Mutating a nanobody against an ArsR-type helix-turn-helix protein

The nanobody covers a mostly helical surface of its target, an HTH ArsR-type domain-containing protein from Bacteroidota. The patch combines leucine and alanine side chains with glutamates and a short polar loop. None of these binders has been made or assayed, so the structures and binding effects are all predictions.

Target sequence: MKSINLNSEDLHTAASMLKVLGHPIRILIIELLDESSKMSVTEIFKALKIEQAIASHHLNTLKNKRILISERVGKNTYYSVSNL

Starting nanobody: QVQLVESGGGVVQPGRSLRLSCAASGSLGDLFSMGWYRQAPGKQRELVASIIIAIEKTNYADSVKGRFTISRDNSKNTMYLQMNSLKPEDTAVYYCYARHLVEDSAGNLGLATYWGQGTQVTVSS

A model of the two together, with the target as the first chain:
């Protein structure tokens, strides 16, 4: 892990990540994808025992913030953590 | 409180097999996942294998795929890691873990993680 420099770009990036992580379900999604690097929407909401609409909302939020990336395979959408 | 006890570690020659066990006891609540991490001297701890309980999804590190198999015996609250075709680079302390979904009084979900004490696996000629 590289040491963290506190220039303005790093502070902005850190602040953006803190805002995303300010919701318990989004933290759980990230922890889940750390354990299982790629998961469908169905796998995620079943693993977390939450409603599909709730999972989809948080997954879209994480994707829009570029924390996650998605890939459509057939009728399923899969999510994984962005390389950045 | 949850207690995890690993067993089955040892010293073996390359190409041989070992089976690690992780016995769980205590308040096992809503179990979310179980798995194994390992840490070799001078290296960061790495995930080896896991099971997400609710969906029965297994996951493996690329370095162990096809050689290691994670499984559970629900009747004994025991998780196993079958390690075949062992290589010197598999030498490490292996830790089992268990994660539980927990909910506070406000309904916020979180994870509680419990760790075993570790068992040494050494693969050398």

Residues are numbered sequentially along each chain, without an antibody numbering scheme. Mutations are always in the binder, and each candidate is compared with the parent, meaning the best design so far.

Candidate 1 combines p.Ser33Lys in CDR1 with p.Lys57Arg in CDR2. Ser33 hydrogen-bonds to target Glu35, while Lys57 rests on target Met39 and forms a salt bridge with Glu43. The model predicts impaired binding, so the parent stays. No reliable pose emerges, and neither mutation can be blamed individually.

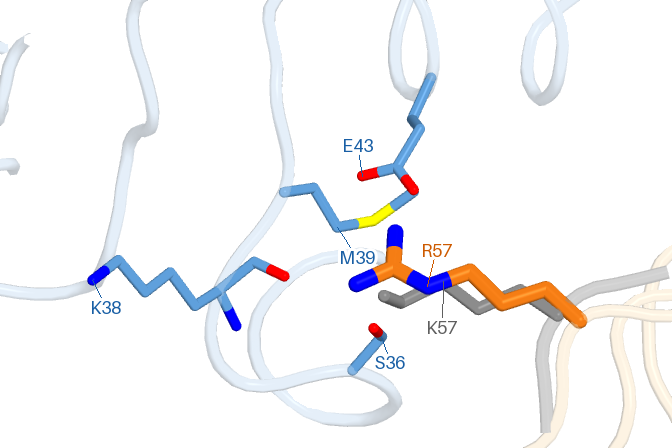
p.Lys57Arg, laid onto the earlier design's pose near target Met39 and Glu43, with the old side chain gray, the new one orange and target residues blue. In every panel, a dashed line is a polar contact in that particular model; a bond that most other predictions lack is treated as absent in the text.

Candidate 2 is p.Leu109Lys, replacing a CDR3 leucine that lies against target Leu28. Following this mutation, the binder is predicted to bind more strongly, and it becomes the parent. Lys109 hydrogen-bonds to the backbone of target Leu48 and Lys49. Carbonyls at the end of a helix often lack partners, which probably makes this a good place for a long, positively charged donor.

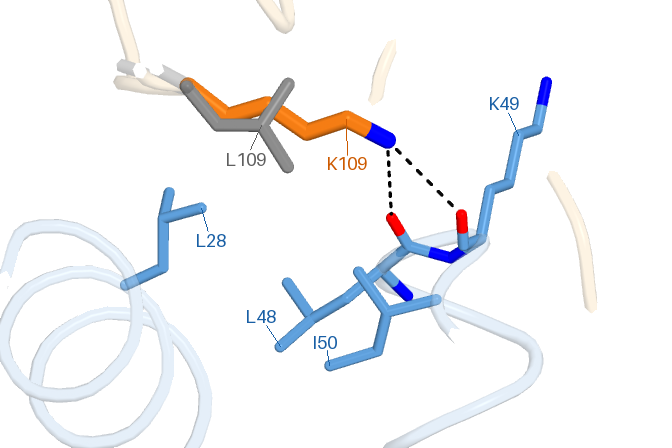
p.Leu109Lys with target Leu28, Leu48 and Lys49.

Candidate 3 is p.Asn59Arg in CDR2. Asn59 touches target Ser36 and hydrogen-bonds to the backbone of Glu35. Against the parent, the prediction is worse, and the mutation is dropped. Arginine reaches the backbone of target Asp34 as well and spreads over Glu35, Ser36 and Ser37, but binder Leu47 and Ile52 lose contacts there. Its bulk may displace useful neighbours.

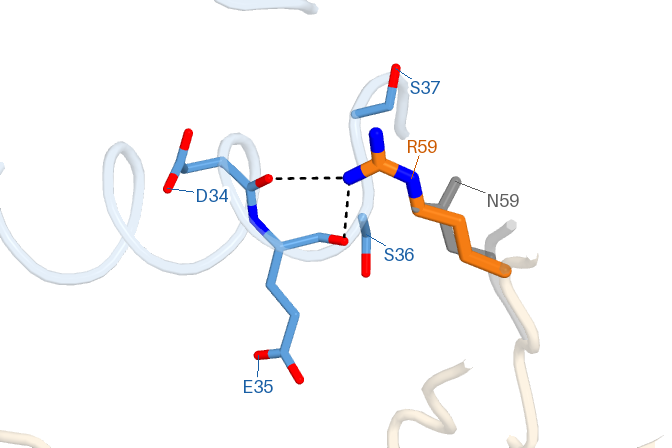
p.Asn59Arg with target Asp34, Glu35, Ser36 and Ser37.

Candidate 4 carries p.Lys57Arg, p.Leu101Ile and p.Lys109Ser. Lys57 engages target Met39 and Glu43, Leu101 in CDR3 meets target Leu28, and Lys109 holds the backbone of target Leu48 and Lys49. One would expect this variant to bind far more weakly, and it is discarded. There is no trustworthy pose to inspect. Serine is probably too short to replace Lys109, but the other mutations may contribute.

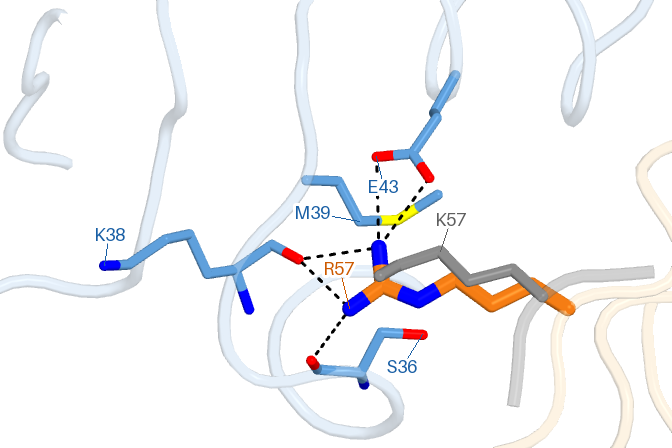
p.Lys57Arg with target Ser36, Lys38, Met39 and Glu43.

Candidate 5 is p.Ser33Lys alone, at the serine that hydrogen-bonds to target Glu35. Carrying it, the binder is expected to attach less firmly, so Ser33 stays. Lysine does form a salt bridge with Glu35, but binder Ser50 and Ile52 lose touch with that glutamate. The likely lesson is that a complementary charge cannot compensate for crowding.

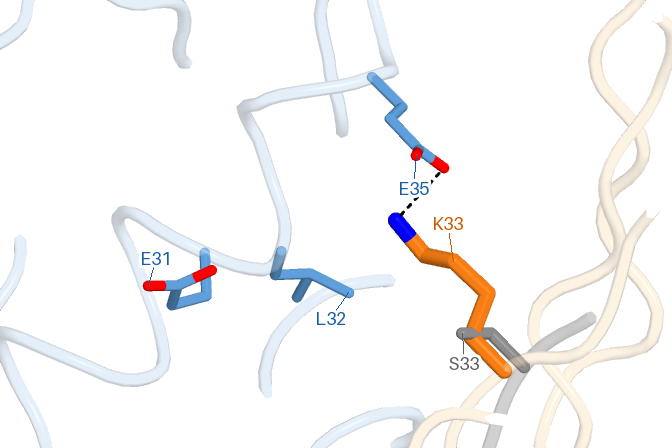
p.Ser33Lys with target Glu31, Leu32 and Glu35.

Candidate 6 is p.Leu111Asn, where a CDR3 leucine covers target Leu28 and Glu31. The computed result is impaired binding, and the parent is kept. Asparagine still touches Leu28 and hydrogen-bonds to Glu31, while binder Leu47, Ser50 and Ile52 lose contact with target Glu35. An amide is probably a poor exchange for a nonpolar cover over this helix.

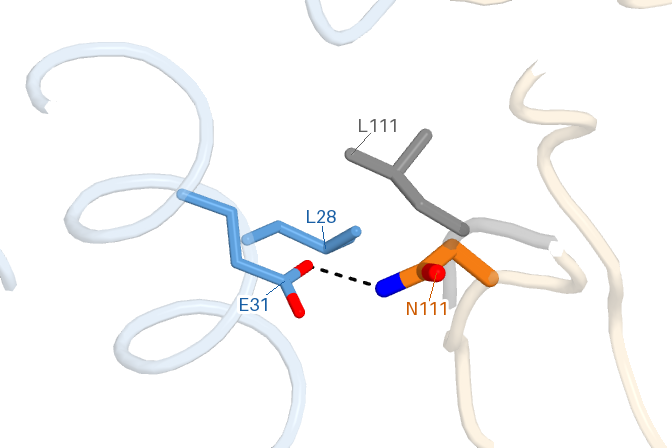
p.Leu111Asn with target Leu28 and Glu31.

Candidate 7 is p.Ser33Tyr, again replacing the hydroxyl that bonds to target Glu35. After this mutation, predicted binding is weaker, and it is set aside. Tyrosine lies against target Leu32 and Glu35 and hydrogen-bonds to the backbone of Glu31. Binder Ser50 and Ile52 lose the same contacts as with lysine, suggesting that position 33 needs to be small.

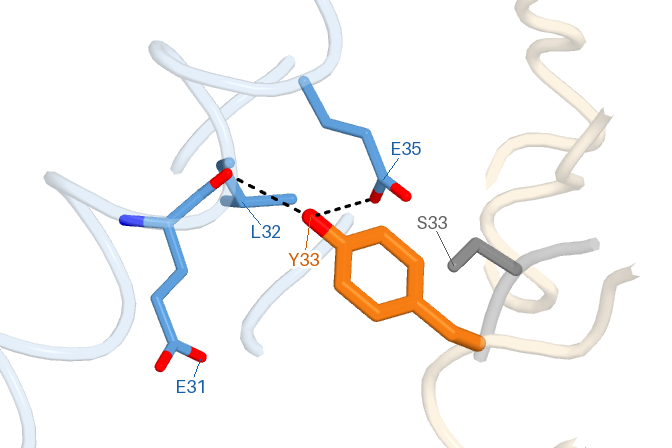
p.Ser33Tyr with target Glu31, Leu32 and Glu35.

Candidate 8 pairs p.Ser33Tyr with p.Arg99Tyr in CDR3. Both original residues engage target Glu35, serine by a hydrogen bond and arginine by a salt bridge. The pair is predicted to be far worse than the parent and is rejected. The model finds no dependable pose. Since p.Ser33Tyr alone costs less, removing the arginine's charge plausibly adds to the damage.

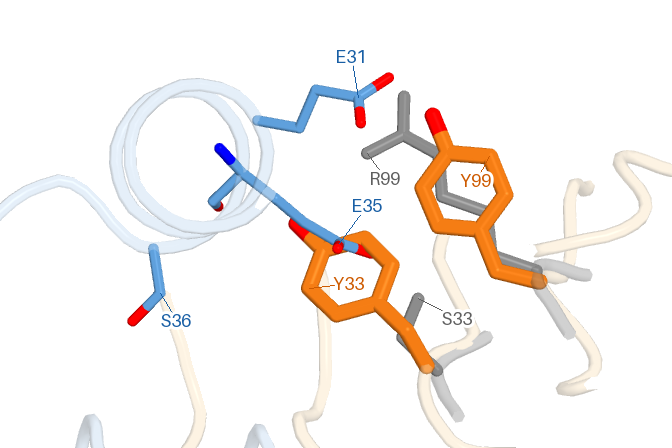
p.Arg99Tyr and p.Ser33Tyr, laid onto the earlier design's pose, with target Glu31, Glu35 and Ser36.

Candidate 9 is p.Lys109Arg, at the lysine bonded to the backbone of target Leu48 and Lys49. One would expect it to bind about as tightly as the parent, which is retained. Arginine keeps the Leu48 hydrogen bond, though not the one to Lys49. Either long, positive side chain seems to serve.

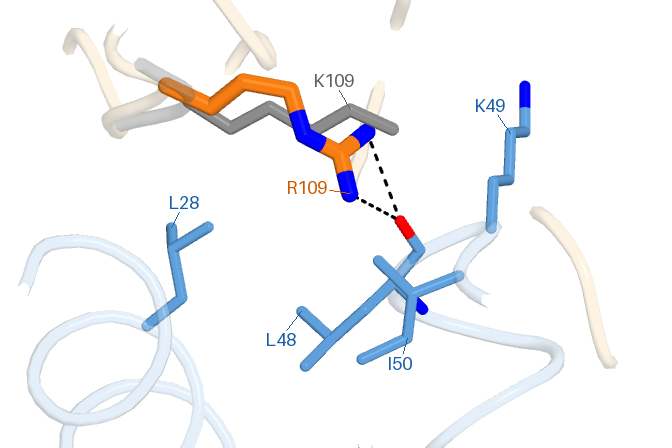
p.Lys109Arg with target Leu28, Leu48 and Lys49.

Candidate 10 is p.Gly110Val, at a CDR3 glycine that only grazes target Leu28. With valine, the binder is predicted to attach more firmly, making this the new parent. Valine also just brushes Leu28, so contacts do not explain the gain. Reduced loop flexibility is one possibility.

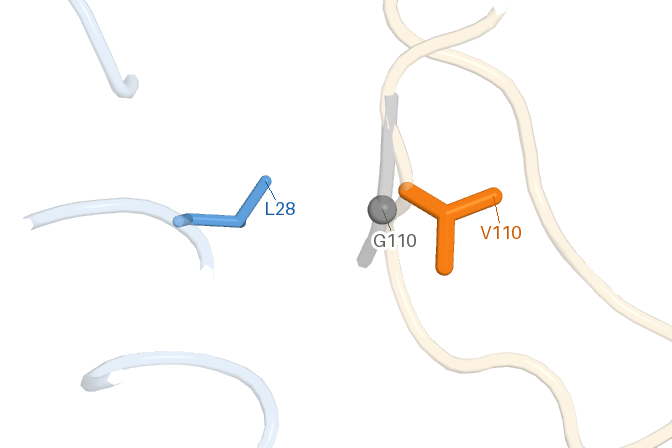
p.Gly110Val with target Leu28.

Candidate 11 combines p.Ala54Pro and p.Ile55Val in CDR2. Ala54 skims target Lys46, Ala47 and Lys49, while Ile55 sits against target Glu43, Lys46 and Ala47. The model predicts improved binding, and both mutations go forward. Proline settles onto Ala47, valine keeps the isoleucine's partners, and binder Leu101 gains contact with target Leu48. The loop may fit the helix more snugly, though neither mutation can take sole credit.

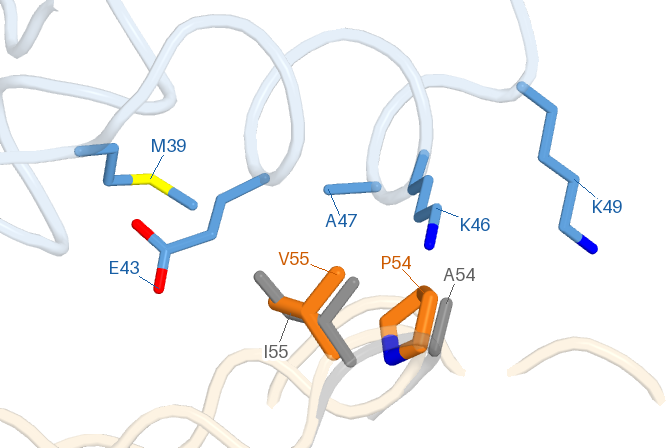
p.Ile55Val and p.Ala54Pro with target Glu43, Lys46, Ala47 and Lys49.

Candidate 12 is p.Lys57Glu, reversing the charge of a residue lying along target Met39 and Glu43. Following the swap, binding is expected to be weaker, so lysine stays. The new carboxylate sits close to that of Glu43, and repulsion is the likely cause.

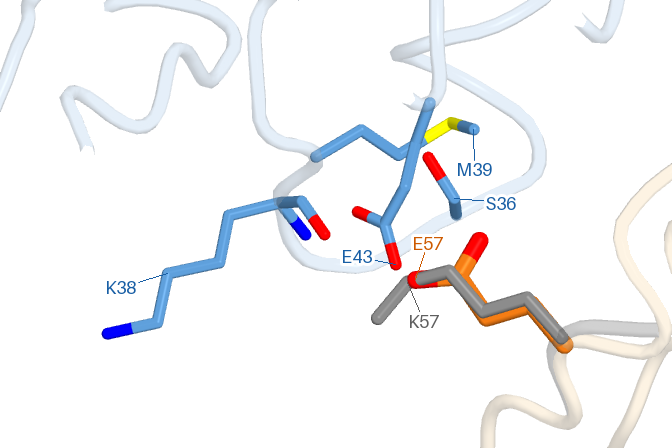
p.Lys57Glu with target Met39 and Glu43.

Candidate 13 is p.Pro54Glu, at the proline resting on target Ala47. Candidate and parent come out roughly equivalent in the prediction, and the parent stands. Glutamate keeps the Ala47 contact, so the proline ring itself appears dispensable.

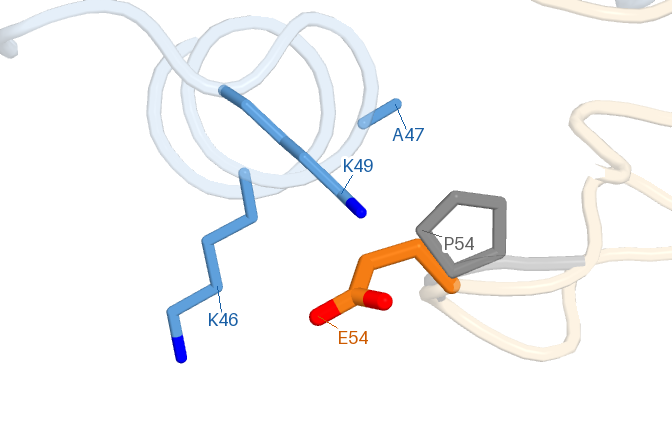
p.Pro54Glu with target Lys46, Ala47 and Lys49.

Candidate 14 carries p.Val55Ile, p.Asn59Tyr and p.Leu101Val. Val55 meets target Glu43, Lys46 and Ala47, Asn59 hydrogen-bonds to target Ser37 and the Glu35 backbone, and Leu101 touches target Leu28 and Leu48. One would expect much weaker binding, and none of these is kept. Isoleucine retains the same partners, but Val101 has no steady contact, and Tyr59 leans on target Ser36 and Met39 without the asparagine's hydrogen bonds. Binder Lys109 also loses its bond to target Leu48. These losses may add up.

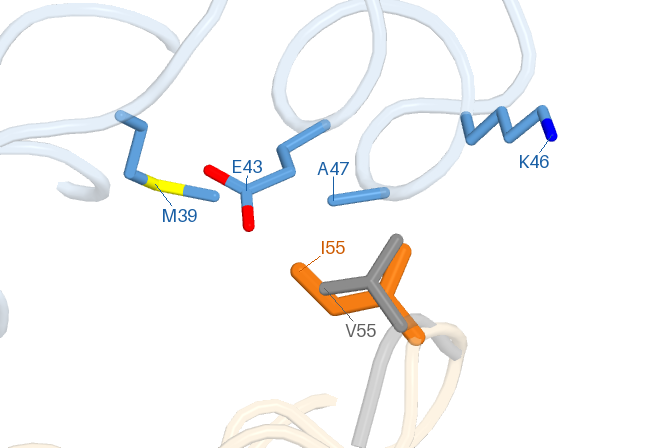
p.Val55Ile with target Glu43, Lys46 and Ala47.

Candidate 15 brings together p.Met34Val in CDR1 and p.Tyr97Lys and p.Leu111Phe in CDR3. Met34 has no steady target contact, Tyr97 touches and hydrogen-bonds to target Glu35, and Leu111 covers target Leu28 and Glu31. Carrying all three, the binder is predicted to attach more firmly, and it becomes the parent. Lys97 forms a salt bridge with Glu35, Phe111 covers the same residues as leucine, and Val34 stays off the interface. Added charge pairing and a broader nonpolar face could both help, but their effects are not separated.

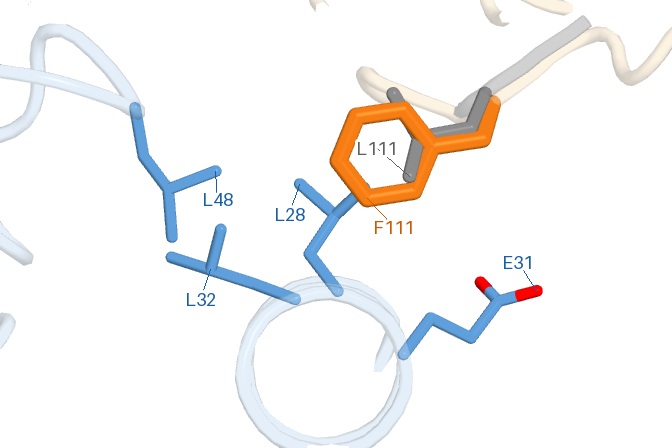
p.Leu111Phe with target Leu28, Glu31, Leu32 and Leu48.

Candidate 16 is p.Leu101Val alone, shortening a side chain that touches target Leu28. Modelled binding is essentially unaltered, and the parent remains. Valine makes no steady contact, so this interaction seems to matter little. That hints that the other mutations drove the loss in candidate 14, although the parent differs.

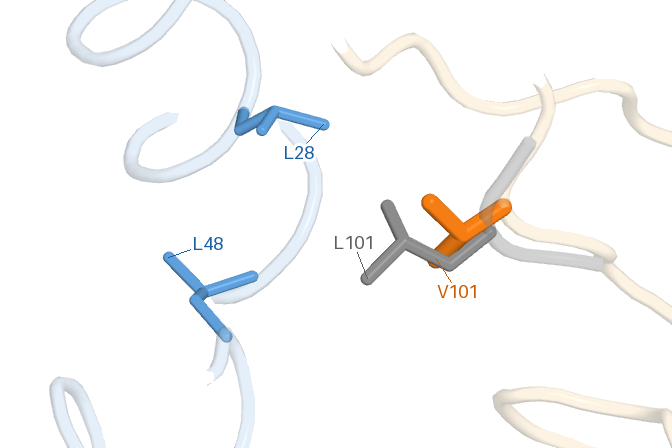
p.Leu101Val with target Leu28 and Leu48.

Candidate 17 combines p.Phe32Leu in CDR1 with p.Val110Pro. Phe32 nestles among target Leu32, Ala47 and Leu48, while Val110 brushes target Leu28. Following these mutations, predicted binding is far weaker, and both are dropped. The binder's new leucine reaches the same residues as phenylalanine, proline makes no steady contact, and binder Lys57 loses its hydrogen bonds to target Ser37 and Lys38. Leucine may underfill the hydrophobic patch, proline may distort CDR3, or both.

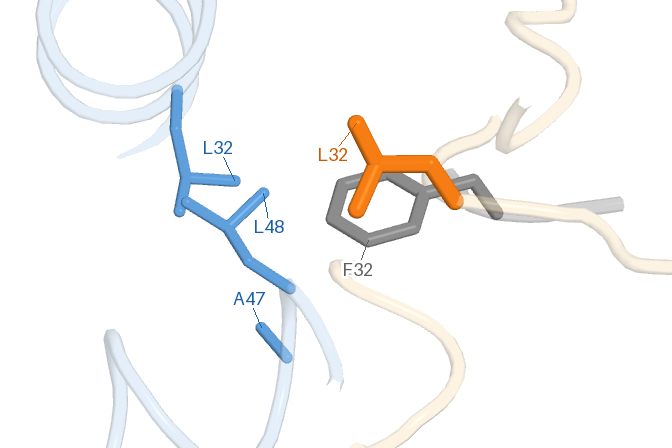
Binder p.Phe32Leu with target Leu32, Ala47 and Leu48.

Candidate 18 pairs p.Ser50Glu in CDR2 with p.Arg99Lys. Ser50 hydrogen-bonds to the backbone of target Glu35. Arg99 lies along target Glu31 and Glu35, bonding to the backbone of the former and forming a salt bridge with the latter. The prediction is worse than for the parent, which is kept. Lys99 preserves only the salt bridge, Glu50 engages target Ser36 instead, and binder Ser33 loses its bond to Glu35. Together, the mutations probably loosen the network around that glutamate.

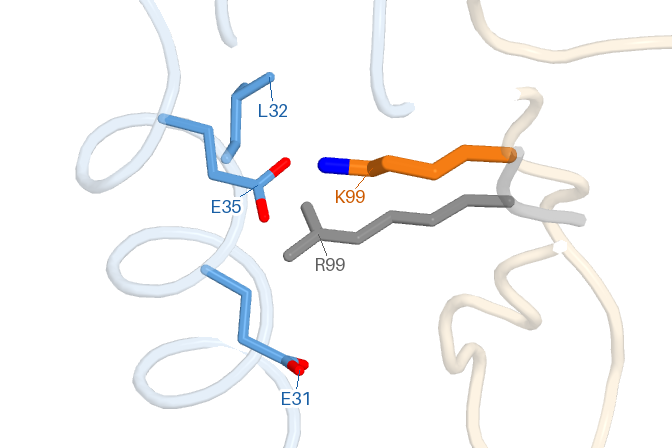
p.Arg99Lys with target Glu31, Leu32 and Glu35.

The best design overall is candidate 15, carrying p.Met34Val, p.Ala54Pro, p.Ile55Val, p.Tyr97Lys, p.Leu109Lys, p.Gly110Val and p.Leu111Phe. It is predicted to bind far better than the starting nanobody, with a confidently modelled interface.

Final sequence: QVQLVESGGGVVQPGRSLRLSCAASGSLGDLFSVGWYRQAPGKQRELVASIIIPVEKTNYADSVKGRFTISRDNSKNTMYLQMNSLKPEDTAVYYCKARHLVEDSAGNKVFATYWGQGTQVTVSS

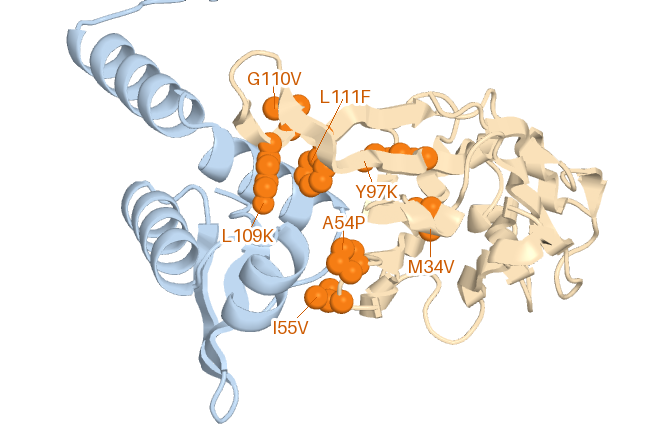
The final complex, with the target pale blue, the binder pale orange and side chains that differ from the start shown as orange spheres.

The predictions favor a binder that surrounds target Glu35 with small hydroxyl residues at 33 and 50 and positive charges at 97 and 99. They also favor nonpolar cover for the helices: binder Phe32 and Ile52 at target Leu32, Val55 at target Ala47, and a large hydrophobic residue at 111 over target Leu28 and Glu31. Binder position 109 suits lysine or arginine reaching the target's Leu48 backbone, while Lys57 and Asn59 supply hydrogen bonds along the loop from target Ser36 to Lys38. Valine is preferred to glycine at 110, and positions 54 and 101 tolerate some change.

The predictions argue against bulk at binder positions 33 and 59, an acid at 57 and a small polar residue at 111. On this target, a new hydrogen bond or salt bridge seems worth little if it disturbs the contacts already gathered around Glu35.